The target is a DUF2845 domain-containing protein from Pseudomonadota.

Target sequence: MPILFCVAIVSVAHAQGRSLPAGALREGTLANEKLIRDAKIGVAAKVAVLGCSKPETLQPFVLAAPTGKIGSRHWKEQWVIGGCGKTYPITIDFMEDGQNAAIWTIRDR

Starting nanobody binder, numbered sequentially along the chain: QVQLVESGGGLVQAEGSLRLSCLVSGDSPSFLFAGWYRQAPGKQREFVARIYSGGRIEYADSVRGRFTISKDNSKKTLYLQMGSLQPEDTAVYYCRLNRWLDYWGQGTQVTVSS

A model of the two together, with the target as the first chain:
């Protein structure tokens, strides 16, 4: 008895003619304006250590969707920073701090 | 390089509607957030509406329920639909695009007569 099993291949989501990086769930950021502003300070410092004091562009991706309870959820993003003729993929962990805000941590690896 | 050009401002009677447009020129329009701000004569610039690249939208309390922000990526355009306009909405309206750098348009005048 032939059973046709059609496995749907998850199509790669494309936004504005760009492919998602491997491991990214989707393009965009879940951070709000204040968290973005605060996280940019650390990202600028990291990119400067990597050799670029003149970042110009940023493309955000969600790597891991929020998990945990409201007020202590955490998620992961990759910000691909463009500047100095290169790109710098920066992985950022975000976690809610229980006070209607969130903190950020940049991974070295 | 990125440039922002607002259009669609003008004179409108109270309770009327306008749609503002902000054309984003340059390379990819990727961003962290985009939005609209306004400045009335003699006042500081104030937040009106913001859309994040993840899709979340925020409004100032004074415009919630009357204004709608949206974007059309194929046209590289940010919109502000303004309804139920009142004289206190009179201002120069600026669009903003926050990427790594922060970009602002030159502004478009909206005047609401009573």

Every structure described here, and every gain, loss or tie in binding, is a computed estimate rather than a measurement.

## Mutant 1: CDR1

Is the binder's p.Phe33Tyr mutant predicted to improve on the starting design?

Result: No, they come out roughly equal, so the starting design remains the running best. Binder Phe33 rests against target Glu33 in a helix. Tyrosine keeps that contact and reaches target Ile36, while binder Ser30 gains a hydrogen bond to target Gln59. These additions bring no evident benefit.

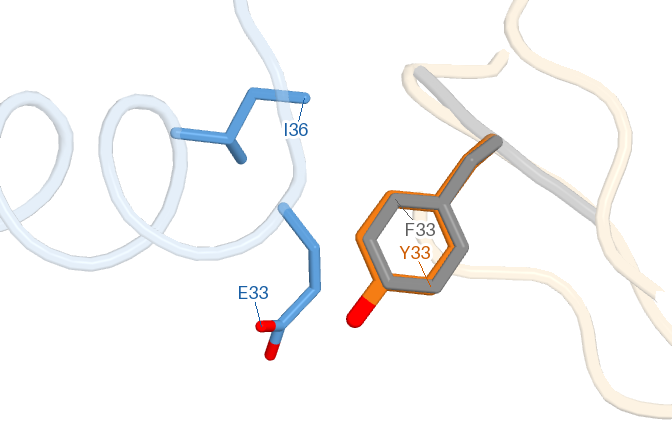
Binder p.Phe33Tyr, with the old side chain gray, the new one orange, and target Glu33 and Ile36 blue. Dashes in these pictures mark polar contacts in a single prediction; the discussion ignores those that don't recur across predictions.

## Mutant 2: CDR3

Would p.Arg99Tyr outcompete the running best for the target?

Result: No, it is predicted to lose. Either residue hydrogen-bonds to target Lys40 through its backbone, and tyrosine adds packing against target Thr57. New hydrogen bonds also appear elsewhere, so the contacts do not explain the decline.

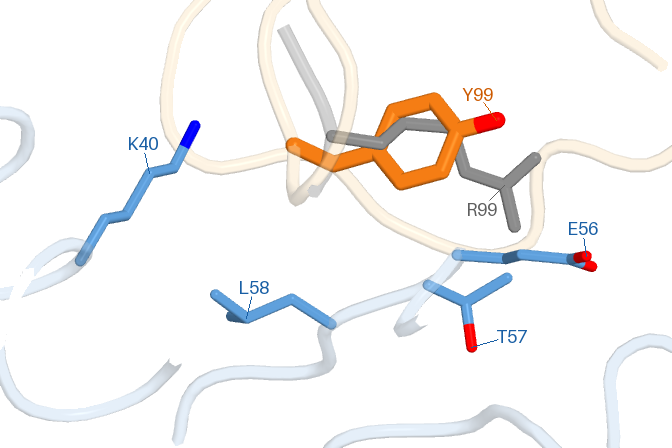
Binder p.Arg99Tyr beside target Lys40, Glu56, Thr57 and Leu58.

## Mutant 3: CDR1

Would you expect p.Phe33Arg to loosen the binder's hold?

Result: No, the predicted hold is about unchanged, and the running best stays. Arginine preserves the packing against target Glu33 and adds a salt bridge to it. However, binder Leu32 loses target Ile36 and binder Tyr52 loses target Asn32, which may offset the charge pairing.

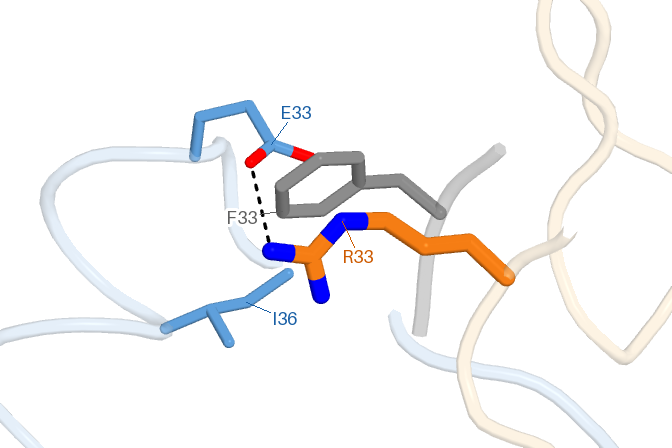
Binder p.Phe33Arg with target Glu33 and Ile36.

## Mutant 4: CDR3

Would you keep p.Trp100Ser or drop it?

Result: Drop it; predicted binding suffers greatly. Binder Trp100 covers a largely nonpolar patch that includes target Val43, Ala44, Pro55, Leu58 and Ile81. The mutant cannot be placed reliably on the target, plausibly because serine is too small and polar to bury this surface.

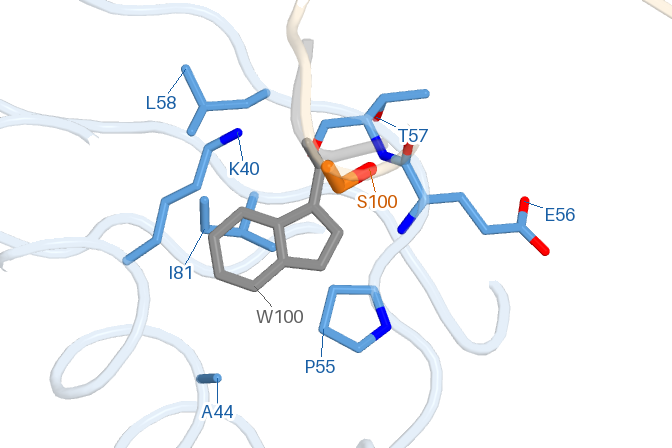
Binder p.Trp100Ser laid onto the earlier pose, near target Lys40, Pro55, Leu58 and Ile81.

## Mutant 5: CDR1 and CDR2

For binding, is p.Ser30Asp + p.Tyr52Thr an upgrade or a downgrade?

Result: A large predicted downgrade, with no dependable bound structure. Binder Ser30 originally hydrogen-bonds to the backbone of target Leu58, while binder Tyr52 lies against target Asn32 and Ile36 and bonds to the backbone of target Glu33. Aspartate adds a charge and threonine lacks tyrosine's reach, so either could be responsible.

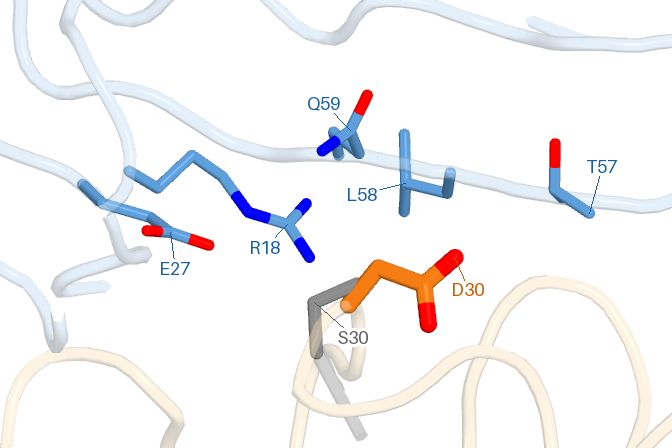
Binder p.Ser30Asp near target Glu27, Leu58 and Gln59.

## Mutant 6: CDR1

Would p.Ser30Tyr + p.Phe33Ser bind any differently from the running best?

Result: Yes, more weakly in the prediction. Binder position 30 trades its hydrogen bond to target Leu58 for packing against target Glu27 and Gln59. Binder position 33 does the reverse, replacing packing with a hydrogen bond to target Glu33. Either exchange might be the costly one.

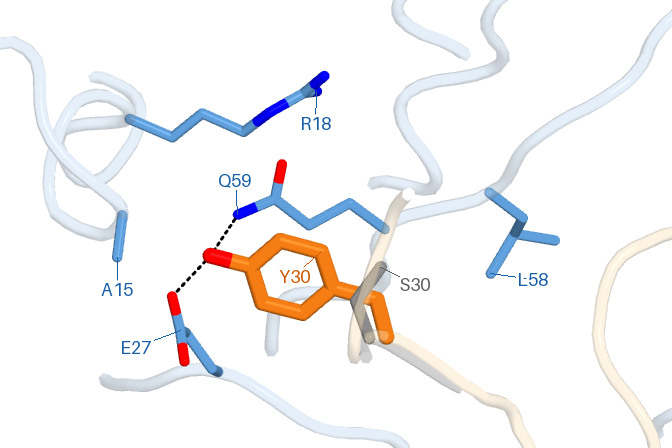
Binder p.Ser30Tyr with target Glu27, Leu58 and Gln59.

## Mutant 7: CDR2 and CDR3

Is p.Ser53Pro + p.Leu101Phe predicted to be an improvement on the running best?

Result: No, a step backward. Binder Ser53 hydrogen-bonds to the backbone of target Thr29. Proline, which has no donor, instead leans on target Glu27, Gly28 and Pro60, and neighbouring binder Tyr52 loses its contacts. Binder position 101 only grazes the target with either side chain, so the disturbed CDR2 is the likelier cause, though it is not tested alone.

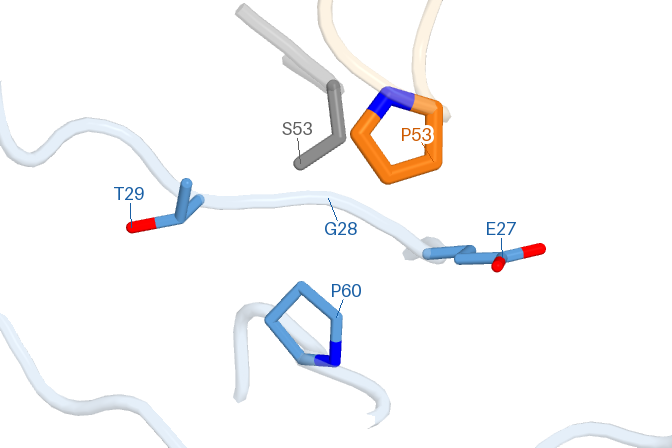
Binder p.Ser53Pro beside target Glu27, Gly28, Thr29 and Pro60.

## Mutant 8: CDR1

Would p.Ser28Gly outcompete the running best?

Result: Plausibly not; they are computed to be evenly matched, and serine stays. Neither residue at binder position 28 makes a lasting contact with the target, so removing the hydroxyl probably costs little.

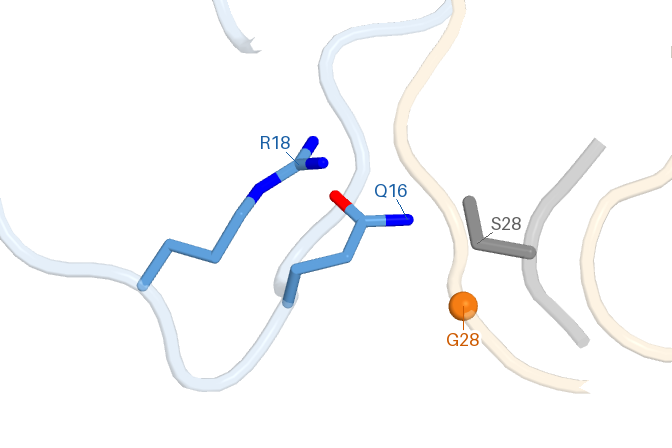
Binder p.Ser28Gly with target Gln16 and Arg18.

## Mutant 9: CDR2

Would you expect p.Arg50Glu + p.Gly54Thr to loosen the hold?

Result: Yes, the predicted hold loosens sharply, and no trustworthy complex emerges. In the running best, binder Arg50 lies against target Glu33, while binder Gly54 skims target Arg26, Gly28 and Thr29. Placing one glutamate beside another could cause repulsion, although the branched threonine may also strain the binder's loop.

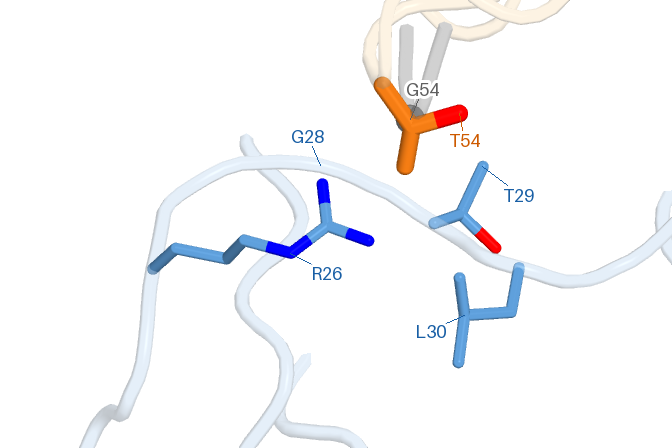
Binder p.Gly54Thr near target Arg26, Gly28, Thr29 and Leu30.

## Mutant 10: CDR3

Would you keep p.Trp100Leu or drop it?

Result: Keep it; predicted binding improves, and this becomes the running best. Leucine retains the backbone hydrogen bond to target Lys40 and the packing against target Lys40, Val43, Ala44, Pro55, Leu58 and Ile81. It gives up the polar target residues Glu56 and Thr57, and binder Arg99 now bonds to that glutamate's backbone.

A compact aliphatic group may fit the nonpolar patch while letting CDR3 settle against the adjoining strand. The gain comes despite binder Asp27 now sitting near the similarly charged target Glu56.

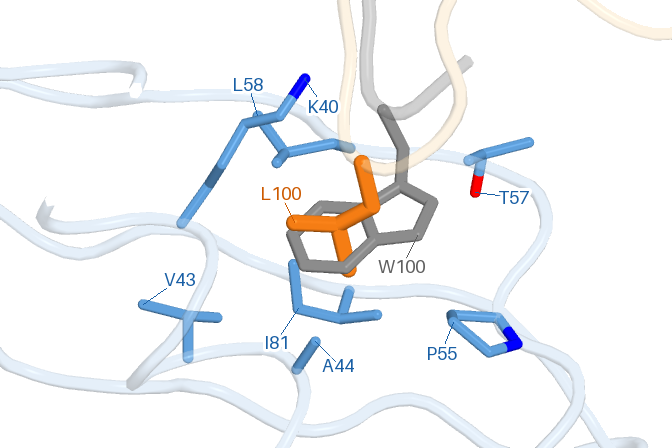
Binder p.Trp100Leu among target Lys40, Val43, Ala44, Pro55, Leu58 and Ile81.

## Mutant 11: CDR1

Is p.Ser28Pro an upgrade or a downgrade for binding?

Result: A predicted downgrade from the running best, which now carries Leu100. Binder Ser28 only brushes target Thr57, and proline finds no steady partner. Further away, binder Leu100 loses its packing against target Lys40. Since glycine is tolerated here in the starting design, proline's rigid backbone is a likelier problem than the missing hydroxyl.

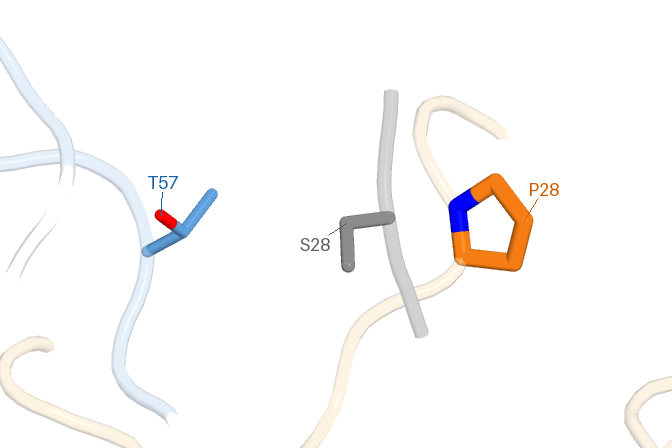
Binder p.Ser28Pro with target Thr57.

## Mutant 12: CDR2

Would p.Gly54Leu bind any differently from the running best?

Result: No, predicted binding is essentially the same, and glycine stays. Where glycine hardly reaches the target, leucine lies against target Arg26, Gly28, Thr29 and Leu30. The binder also shifts, and its Leu32 gains target Thr29 but loses target Trp79. The rearrangement may cancel the value of the added packing.

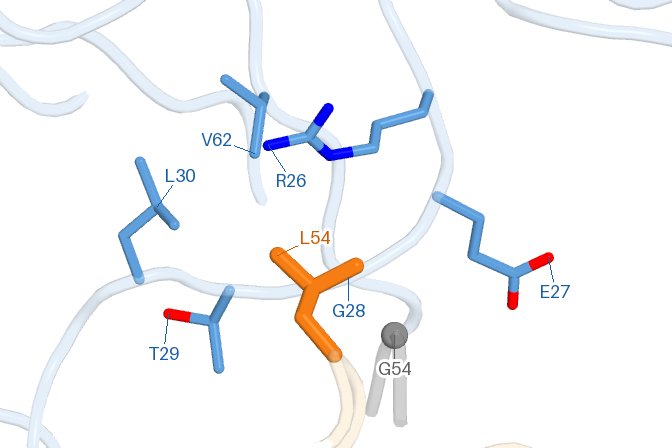
Binder p.Gly54Leu beside target Arg26, Gly28, Thr29 and Leu30.

## Mutant 13: CDR2

Is p.Arg56Tyr predicted to improve on the running best?

Result: No, a large step backward. Binder Arg56 rests on target Leu30 and hydrogen-bonds to the backbone of target Thr29 and Ala31, whereas tyrosine makes no persistent contact. Arginine's long, flexible chain ends in a group rich in hydrogen-bond donors, which probably suits the carbonyls of this target loop better than a stiff ring does.

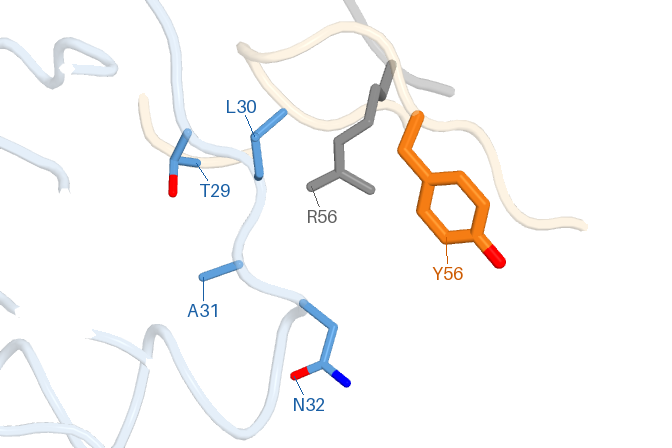
Binder p.Arg56Tyr with target Thr29, Leu30, Ala31 and Asn32.

## Mutant 14: CDR2 and CDR3

Would p.Tyr52Trp + p.Arg99Tyr outcompete the running best?

Result: No, it is expected to lose heavily, and its placement is uncertain. Binder Tyr52 fits against target Thr29, Asn32 and Ile36 and bonds to the backbone of target Glu33, a fit the bulkier tryptophan may spoil. Binder Arg99 bonds to target Lys40 and Glu56. Tyrosine there is unfavorable by itself in the starting design, so both substitutions may contribute.

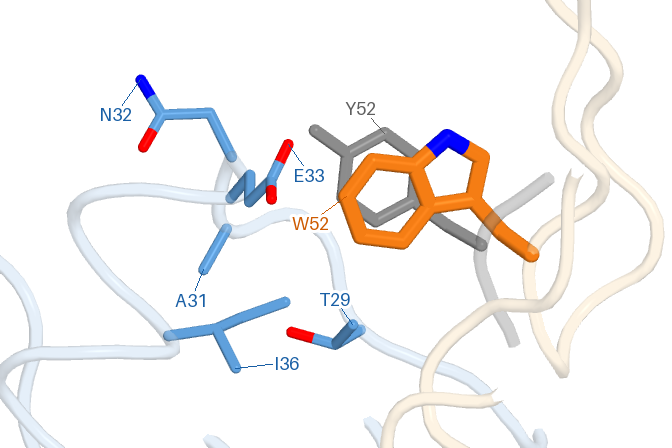
Binder p.Tyr52Trp near target Thr29, Asn32, Glu33 and Ile36.

## Mutant 15: CDR2

Would you expect p.Arg50Tyr + p.Arg56Ile to loosen the hold?

Result: Yes, the modelled hold is far looser, with no convincing bound arrangement. The pair removes the binder arginines that meet target Glu33 and the target loop from Thr29 to Ala31. Isoleucine's side chain cannot hydrogen-bond to that loop, and losing a positive charge near the glutamate may add to the damage. Their shares cannot be separated.

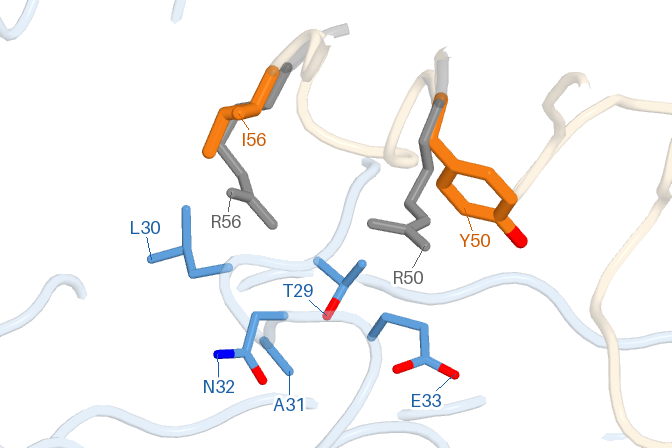
Binder p.Arg50Tyr + p.Arg56Ile laid onto the earlier pose, with target Thr29 through Glu33.

## Mutant 16: CDR1

Would you keep p.Ser30Asn or drop it?

Result: Drop it; computed binding suffers badly. Binder Ser30 hydrogen-bonds to the backbone of target Leu58, but asparagine merely skirts target Leu58 and Gln59. Binder Tyr52 and Leu100 also lose packing against target Thr29 and Lys40, respectively. Although it is polar too, asparagine may be too large to sit this close to the strand.

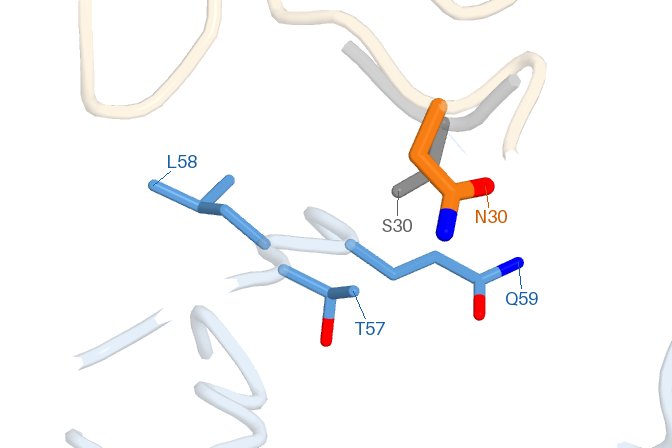
Binder p.Ser30Asn beside target Thr57, Leu58 and Gln59.

## Mutant 17: CDR1 and CDR3

For binding, is p.Asp27Arg + p.Leu101Ile an upgrade or a downgrade?

Result: Neither; it is a predicted sideways move and is not carried forward. At binder position 27, a like-charge approach to target Glu56 becomes a salt bridge, while binder position 101 still scarcely meets target Pro55. Charge pairs exposed to water often contribute little, which may be the case here.

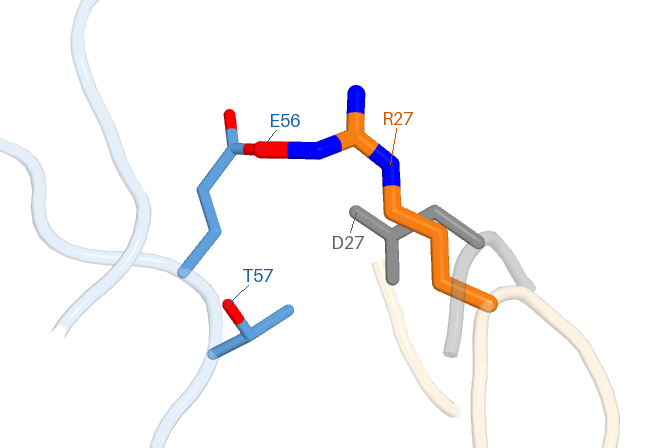
Binder p.Asp27Arg with target Glu56 and Thr57.

## Mutant 18: CDR1 and CDR3

Would p.Ser30Gly + p.Arg99Ser bind any differently from the running best?

Result: Yes, it is predicted to bind more strongly and becomes the running best. Binder Gly30 gives up serine's hydrogen bond to target Leu58, but binder Pro29 now bonds to that residue, backbone to backbone. Removing the side chain may let CDR1 approach the strand directly.

Binder Ser99 keeps the backbone bond to target Lys40 and loses the bond to target Glu56. Elsewhere, binder Leu32 gains target Thr29, binder Asp27 no longer crowds target Glu56, and binder Leu100 loses packing against target Lys40. Neither substitution is tested alone, so the credit belongs to the pair.

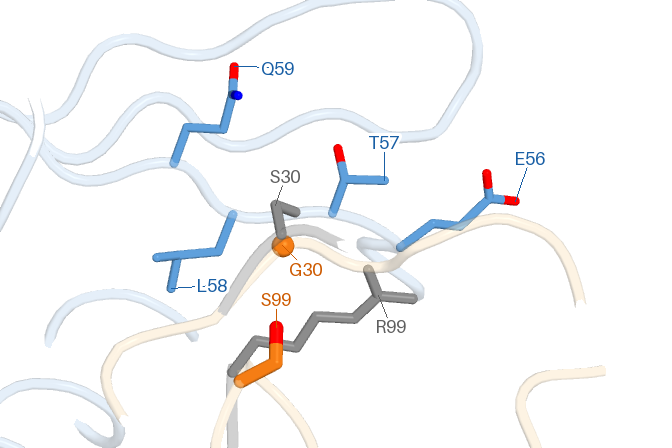
Binder p.Ser30Gly + p.Arg99Ser along target Glu56, Thr57, Leu58 and Gln59.

## What does this target want from a binder?

The overall best design carries p.Ser30Gly + p.Arg99Ser + p.Trp100Leu. It is predicted to bind far better than the starting design, with a confidently modelled interface.

Final sequence: QVQLVESGGGLVQAEGSLRLSCLVSGDSPGFLFAGWYRQAPGKQREFVARIYSGGRIEYADSVRGRFTISKDNSKKTLYLQMGSLQPEDTAVYYCRLNSLLDYWGQGTQVTVSS

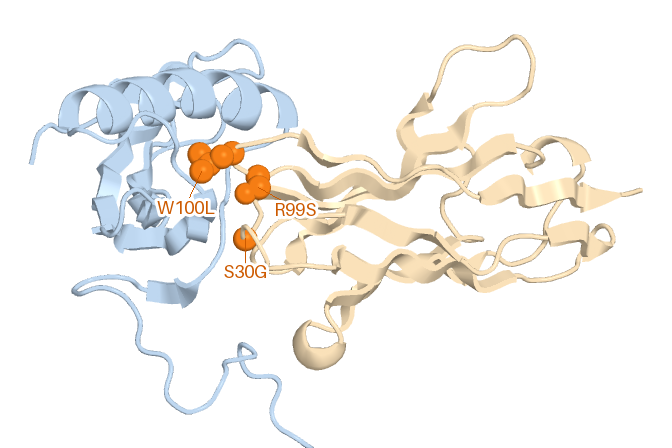
The final complex, with the target pale blue, the binder pale orange and side chains that differ from the start as orange spheres.

The predictions favor hydrophobic side chains between the target's helix and strands. Binder Leu100 covers target Pro55, Leu58 and Ile81, where leucine does better than tryptophan and serine does far worse. Binder Leu32, never varied, packs against a surface that includes target Ile36, Leu58, Pro60 and Trp79. Nearby, binder Asn98 and the backbone of binder positions 99 and 100 hydrogen-bond to target Lys40.

They also favor hydrogen bonds to the target's backbone. In the binder's CDR2, that means keeping Arg56 and probably Tyr52 and Ser53, along with Arg50 beside target Glu33; of these, only Arg56 is tested alone. Against the target strand at Leu58, binder position 30 appears to need a very small residue: serine, or glycine paired with binder Ser99. Binder position 33 is more permissive, accepting phenylalanine, tyrosine or arginine.

On the binder, the predictions argue against proline at 28, asparagine at 30, tyrosine at 56 or 99, and serine at 100. Added salt bridges and extra packing do not reliably help, and the favored designs keep the nonpolar patch covered and their loops close to the target's backbone.